Student: How does a binder cover a surface where greasy side chains lie among charged ones? The target is a plasmid stabilization system protein from Methanobrevibacter cuticularis.

Its sequence: MLINLKKDISFKIKVYPQVDKFLKRLSKKDPLNLKQVMGSIREIEKEPYKYGFIQGSVKARKKRKGDYRIIYMVDDSTNPPEILIFQAEHRKKVYKNIEDLL

The starting nanobody: QVQLQESGGGLVQAGGSLRLSCAASGNVDGIFAMGWYRQAPGKERELVAGISKYGVATYADSVKGRFTISRDNAKNTVYLQMNSLKPEDTAVYYCAVSLTFLLEEESDVAYWGQGTQVTVSS

Computed backbone of the complex, before any changes:
């Protein structure tokens, strides 16, 4: 068991291709919303276990920021542990593809 | 694993401009944020500006409106355009890269450059 200092735990961020594409699109079309979504991902980095699971999953978590939702998972099986950002879209659309991402 | 090559520092008169560059090489796939910190003699190192992979920039209040950060993702290079320079901008400027999504705190920095001196004379 690794000695774990809660304040000093580093997580590796992995951004799925659809999230990378979405963030690049926002950077061109909607910089204010990009900043909000990026800040939301930053909050996940700081407190990855704070946010609850989506309905019907024991792995996928959601974090809401305004009209956007971030769907992610924490993978503790690696060193460093990883945060996998699966989806970041307008909240009305986010649930359609979750099972395909897991 | 990551090497940083800084350039562009030097001596300039107050009111002048400099442009800093920092190119990252090596294992760059995990770099999400790049930017600069500076340290004046006898002072703590402070964030000057950071920019994310997706273009979100953050500035220290003392440099807003005078400094502009930009990034070329294809070259893994970050630039700092410093205009309207003041004597209080005199410091060693350090390129910083981070594996976190934004560069906000010194603890976010994964790799530091060697530092480049910027001196602004009256």
């Amino acid at each position: 068991m690794l000695i774990n200092l809660k304040k000093d735990i580093s997580f590796k961020i992995k951004v799925y291709p659809q999230v990378d594409k979405f963030l690049k699109r926002l950077s061109k079309k909607d910089p204010l919303n990009l900043k909000q979504v990026m800040g939301s991902i930053r909050e996940i980095e700081k407190e990855p276990y704070k946010y609850g699971f989506i309905q019907g999953s024991v792995k996928a978590r959601k974090k809401r920021k305004g009209d956007y939702r971030i769907i992610y998972m924490v993978d503790d099986s690696t060193n460093p542990p990883e945060i996998l950002i699966f989806q970041a879209e307008h909240r009305k659309k986010v649930y359609k593809n979750i099972e395909d991402l897991l | 694993q990551v090497q940083l090559q800084e350039s562009g520092g030097g001596l300039v008169q107050a009111g002048g401009s400099l442009r800093l560059s920092c190119a990252a090489s090596g294992n760059v796939d995990g770099i999400f944020a790049m930017g600069w910190y500076r340290q004046a003699p006898g002072k703590e190192r402070e964030l000057v500006a950071g920019i994310s992979k997706y273009g979100v920039a953050t500035y220290a209040d003392s440099v807003k409106g005078r400094f502009t950060i930009s990034r070329d993702n294809a070259k893994n290079t970050v630039y700092l355009q410093m205009n309207s320079l003041k004597p209080e901008d005199t410091a060693v400027y350090y390129c910083a890269v981070s594996l976190t999504f934004l560069l906000e705190e010194e603890s976010d920095v994964a790799y530091w450059g060697q530092g480049t001196q910027v001196t602004v004379s009256s």

Tutor: It has to bury the hydrocarbon while leaving the charges either water or a partner. Every structure here, and every gain, loss or tie, is a computed estimate rather than a measurement. Numbering runs sequentially along each chain, not by an antibody scheme. Mutations are always in the nanobody, and each mutant is compared with the parent, the best design so far.

Student: What does L99Y do? In CDR3, L99 only grazes the target's I13 and E45.

Tutor: It is predicted to be harmless, with no gain either. The tyrosine lies against target K12, and the nanobody's T100 settles onto target E45, but these contacts seem to add little. The parent stays.

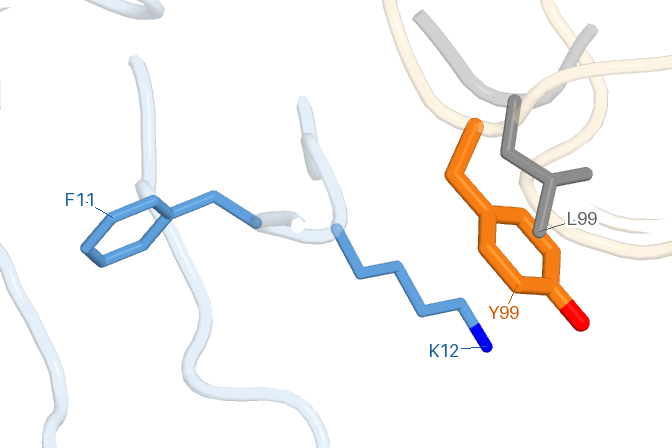
L99Y with target F11 and K12; close-ups show the old side chain in gray, the new in orange and target residues in blue. These views use one predicted model apiece and draw its polar contacts as dashes; some don't hold up in repeat predictions, and the text doesn't count them.

Student: And F101L? This CDR3 ring rests on target I13, V15, L23, M38 and I41, and its backbone hydrogen-bonds to E45.

Tutor: It scores level with the parent and isn't kept. Leucine retains M38, I41 and the backbone bond, while the nanobody's L99 gains a backbone pairing with target I13. A smaller hydrophobe appears adequate, perhaps because the loop adjusts.

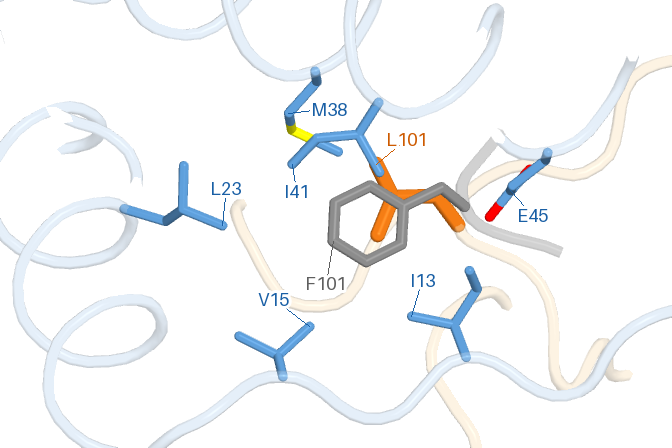
F101L with target I13, V15, L23, M38, I41 and E45.

Student: CDR3's D108 forms a salt bridge with target R42. What about D108Y?

Tutor: The modelled interaction gets much weaker, and no reliable binding mode emerges. Losing the bridge could matter, as could fitting a ring into this particular loop, but there are no trustworthy contacts to decide from.

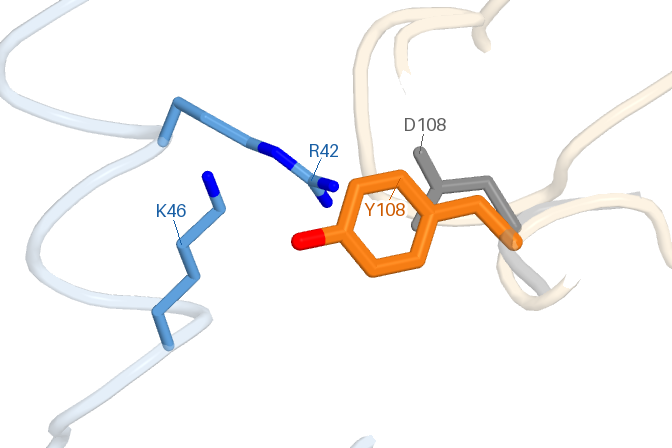
D108Y overlaid on the parent's pose, with target R42 and K46.

Student: T100, also in CDR3, just brushes target R42 and E45. How does T100S fare?

Tutor: The score is essentially unchanged, so threonine stays. Serine hydrogen-bonds to E45, which may only repay the cost of taking both groups out of water.

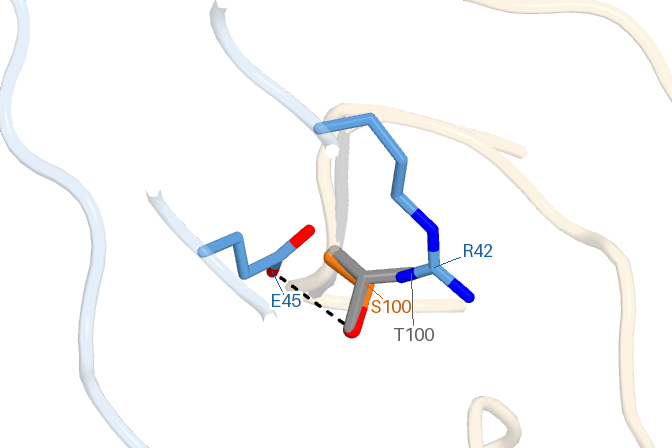
T100S with target R42 and E45.

Student: Y54 in CDR2 hydrogen-bonds to target D20 and nestles against it, L23, K24, L34 and M38. What happens with Y54F?

Tutor: It is far inferior by the score, and the complex can't be placed with confidence. Only the hydroxyl is removed, so I infer that its bond to D20 helps fix the ring in place.

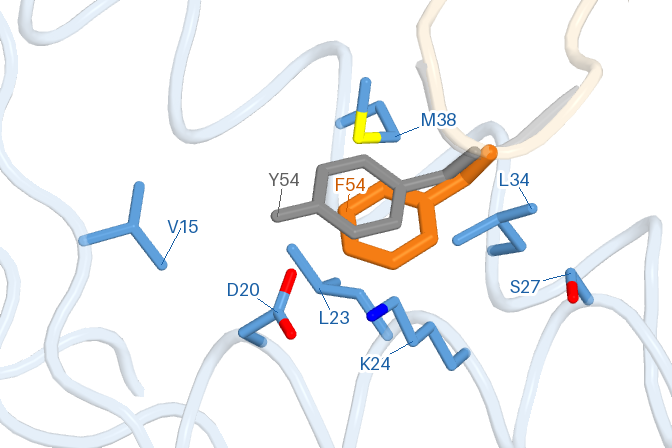
Y54F overlaid on the parent's pose, with target D20, L23, K24, L34 and M38.

Student: Take F32R+Y54H+D108N. F32, in CDR1, covers target I13 and V15, Y54 bonds to D20, and D108 pairs with R42.

Tutor: That is predicted to be very harmful, with no dependable pose. Arginine brings charge to a greasy patch, histidine has less reach than tyrosine, and asparagine cannot form a salt bridge. Their effects can't be separated.

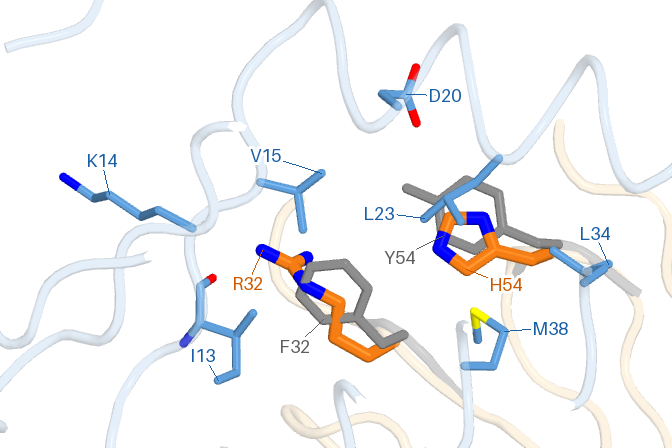
Y54H and F32R overlaid on the parent's pose, with target I13, V15, D20, L23 and M38.

Student: What about Y54R alone, replacing the ring that sits between target D20 and the hydrophobes?

Tutor: It scores far below the parent, and its placement is uncertain. Arginine could in principle pair with D20, but a flexible, charged chain probably substitutes poorly for a ring against L23, L34 and M38.

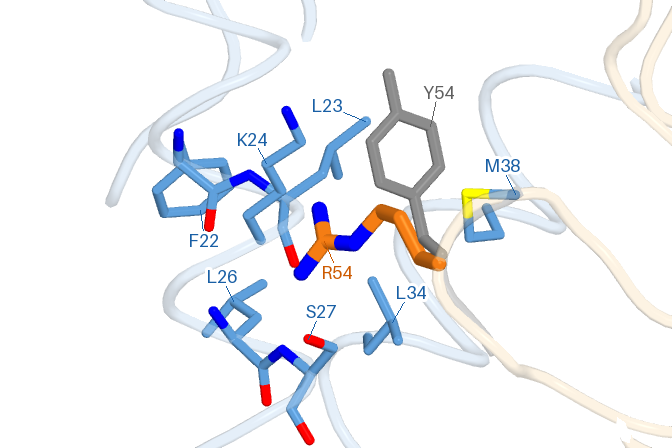
Y54R overlaid on the parent's pose, with target L23, K24, S27, L34 and M38.

Student: And F32I+Y54N+F101R? Those three rings together cover target I13, V15, L23, L34, M38 and I41.

Tutor: The modelled interaction weakens sharply, leaving no credible pose. Asparagine is short and polar, and arginine would put a charge among hydrophobes. Either is a plausible cause, though no mutation is isolated.

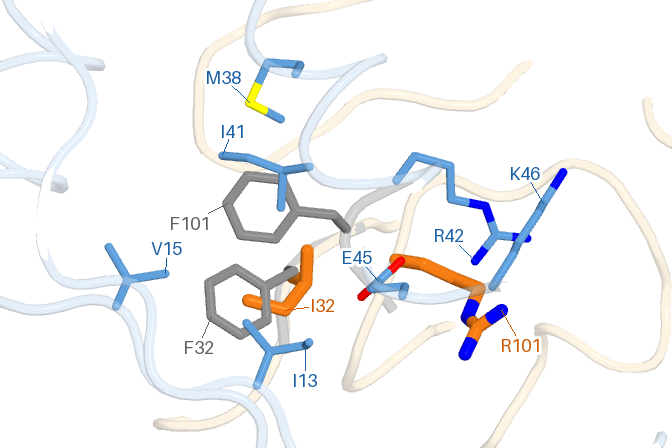
F101R and F32I overlaid on the parent's pose, with target I13, V15, M38, I41 and E45.

Student: What does F32G do by itself, where the ring lies on target I13 and V15?

Tutor: It is inferior by the score. Glycine makes no lasting contact. The nanobody's L99 and T100 engage I13, but its K53 loses a salt bridge to target D20 and its F101 leaves target L23. Removing the whole side chain may loosen the neighboring loops.

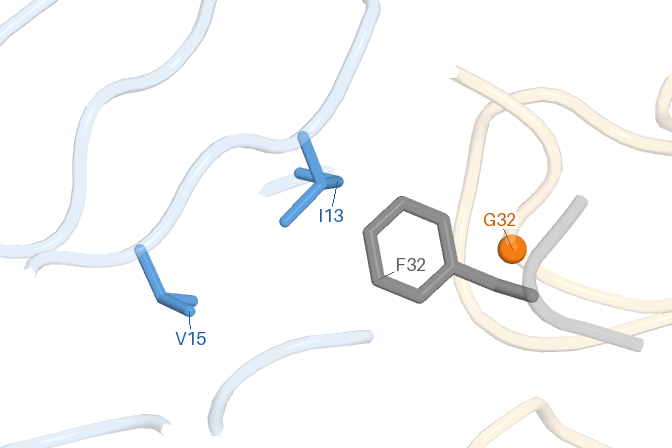
F32G with target I13 and V15.

Student: How about F32V+L99F+D108W? The old residues cover target I13 and V15, graze I13 and E45, and pair with R42, respectively.

Tutor: This mutant scores above the parent and replaces it. The pose shifts: V32 touches target I13, F99 lies on K12 and pairs backbone to backbone with I13, and W108 rests on S10 and F11. The nanobody's F101 leaves target L23 but adds a backbone bond to R42. Wider contact along the target's strand may explain the gain, which belongs to the trio. Evidently the bridge from position 108 is dispensable in this setting.

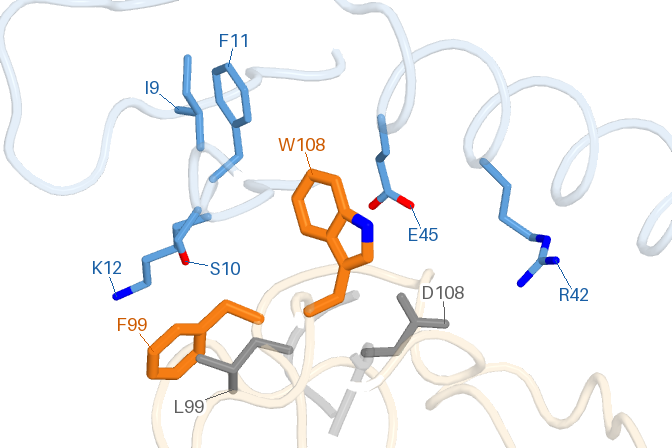
D108W and L99F with target S10, F11, K12, R42 and E45.

Student: With F99 now on target K12 and paired with I13, what does F99E do?

Tutor: Its predicted effect is neutral, and F99 stays. Glutamate keeps both contacts, without a salt bridge to K12, while the nanobody's K53 loses its bridge to target D20. The backbone pairing, which needs no ring, probably matters more than the side chain.

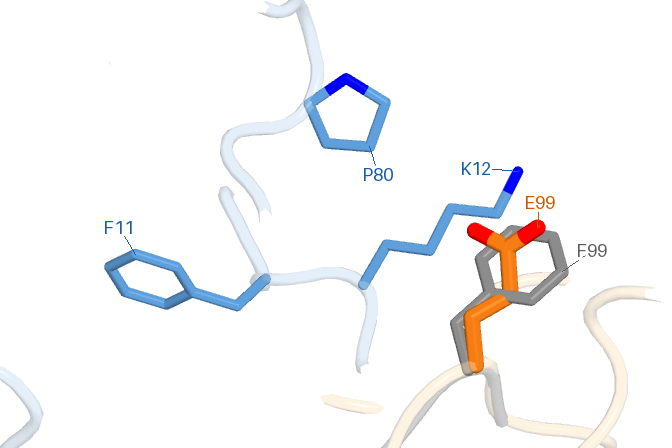
F99E with target F11, K12 and P80.

Student: Consider V56H+F99L+F101G. V56 in CDR2 touches target L34, F99 lies along K12 and I13, and F101 covers I13, V15, M38, I41 and E45.

Tutor: It is greatly inferior by the score, with no convincing docked structure. I suspect glycine empties the central hydrophobic contact, but histidine could also crowd L34.

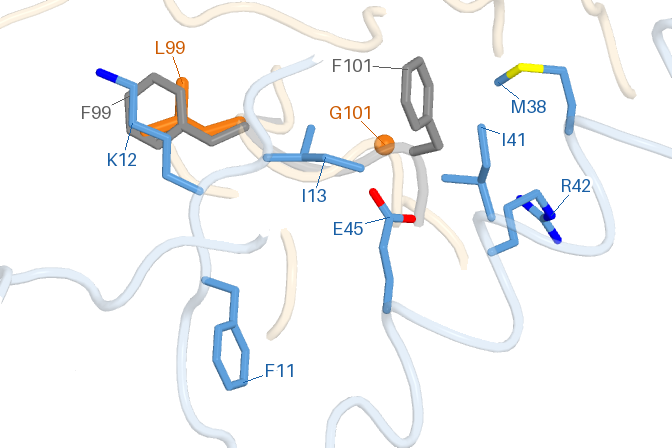
F101G and F99L overlaid on the parent's pose, with target K12, I13, M38, I41 and E45.

Student: What about T100S in this parent, where T100 skims target F11, I13 and E45?

Tutor: Here it is predicted to be helpful, and it is carried forward. Serine again hydrogen-bonds to E45, while the nanobody's V32 slips off target I13. The same bond brought no gain earlier, so the shifted pose may suit it better, though the contacts don't show why.

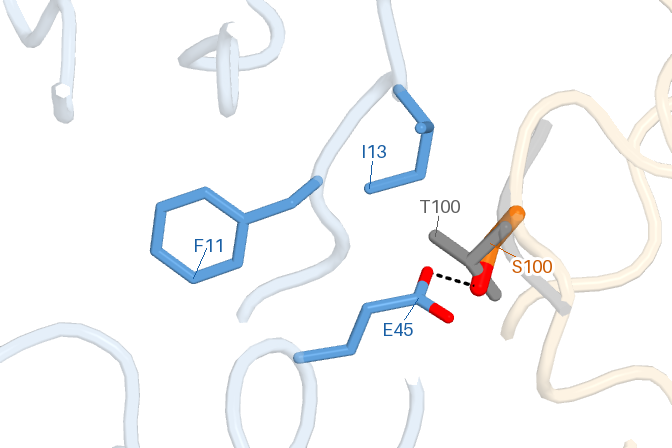
T100S with target F11, I13 and E45.

Student: W108 now leans on target I9, S10 and F11. How does W108N compare?

Tutor: The modelled interaction gets stronger, making this the parent. N108 hydrogen-bonds to target S10, as does the backbone of the nanobody's S107. A small amide probably lets CDR3 meet this target loop more closely, even though the nanobody's K53 now sits near the like charge of target K24.

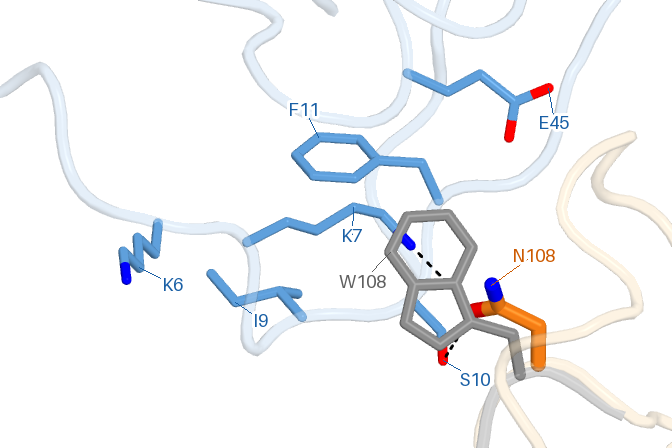
W108N with target I9, S10 and F11.

Student: And L102P? That CDR3 leucine lies across target R42, E45 and K46.

Tutor: It scores far below the parent, and no pose is trustworthy. Proline restricts the backbone and lacks an amide hydrogen, so it may distort the loop just where the nanobody's F101 bonds to the target helix.

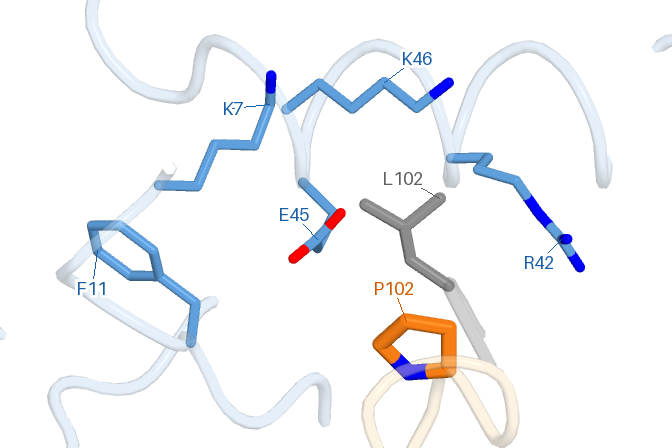
L102P overlaid on the parent's pose, with target R42, E45 and K46.

Student: What of F99S+L102E+N108S? F99 contacts target K12 and I13, L102 spans R42, E45 and K46, and N108 bonds to S10.

Tutor: The combination is predicted to be very harmful. S99 preserves both contacts. E102 forms a salt bridge with R42 but sits near the negative E45. S108 hardly reaches S10, and the nanobody's S107 loses its bond there too. Repulsion and the lost bonds could both contribute.

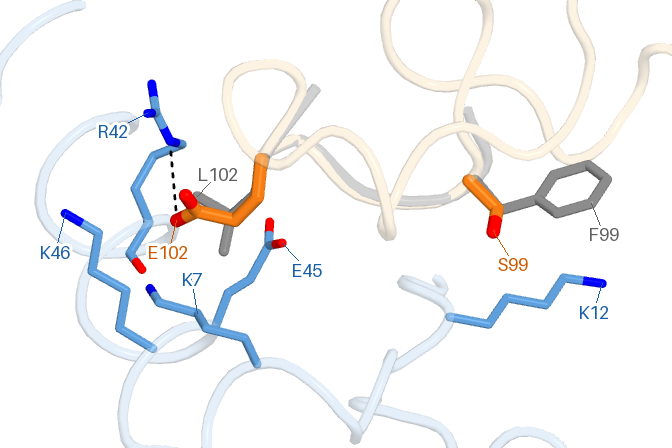
L102E and F99S with target K12, R42, E45 and K46.

Student: What does L102R do in place of the leucine on target R42, E45 and K46?

Tutor: The score barely moves, so leucine stays. Arginine lies on the same residues despite the like charge of R42. Its long stem presumably stands in for leucine against their hydrocarbon portions.

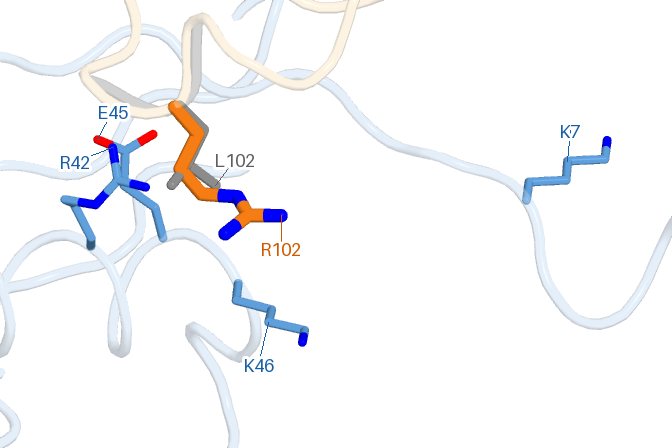
L102R with target K7, R42, E45 and K46.

Student: And V32Y+Y54W+E104Q? V32 scarcely meets target I13, Y54 bonds to D20 amid the hydrophobes, and CDR3's E104 pairs with R42.

Tutor: The modelled interaction becomes far weaker. Y32 covers target I13 and V15 and bonds to the V15 backbone, and W54 still bonds to D20. However, Q104 only grazes R42, and the nanobody's F99 leaves target K12. The lost salt bridge or crowding by larger rings may be responsible; added contacts don't guarantee a gain.

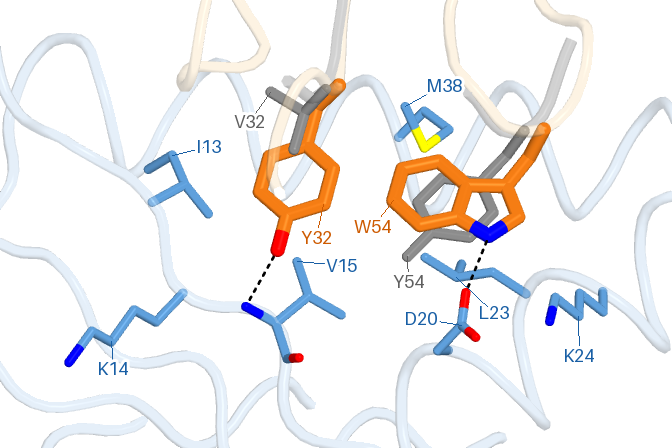
Y54W and V32Y with target I13, V15, D20, L23, K24 and M38.

Student: Which design comes out best overall?

Tutor: The one carrying F32V+L99F+T100S+D108N. It scores far above the start, with a confidently predicted interface.

Its sequence: QVQLQESGGGLVQAGGSLRLSCAASGNVDGIVAMGWYRQAPGKERELVAGISKYGVATYADSVKGRFTISRDNAKNTVYLQMNSLKPEDTAVYYCAVSFSFLLEEESNVAYWGQGTQVTVSS

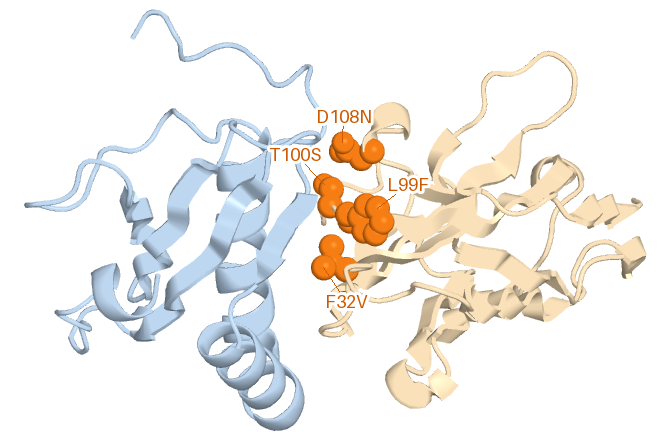
The final complex, with the target pale blue, the nanobody pale orange and side chains that differ from the start as orange spheres.

Student: So what does this target want from a binder?

Tutor: The predictions favor tyrosine at nanobody position 54, with its ring on target L23, L34 and M38 and its hydroxyl on D20. They favor a hydrophobe at 101 against target M38 and I41, where leucine matches phenylalanine in the starting design. The nanobody's V56 adds packing on target L34 and M38, and its K53 and E104 pair with target D20 and R42, though none of these is tested alone.

Around that core, they favor small polar side chains in the shifted pose: serine at 100 for target E45 and asparagine at 108 for target S10. Position 99 pairs with the target's I13 backbone and accepts varied side chains, while 102 takes leucine or arginine.

They argue against replacing Y54 and against proline at 102, and, in the starting design, against glycine at 32 or tyrosine at 108. Glycine or arginine at 101 and removal of E104's charge are also suspect, but appear only alongside other mutations.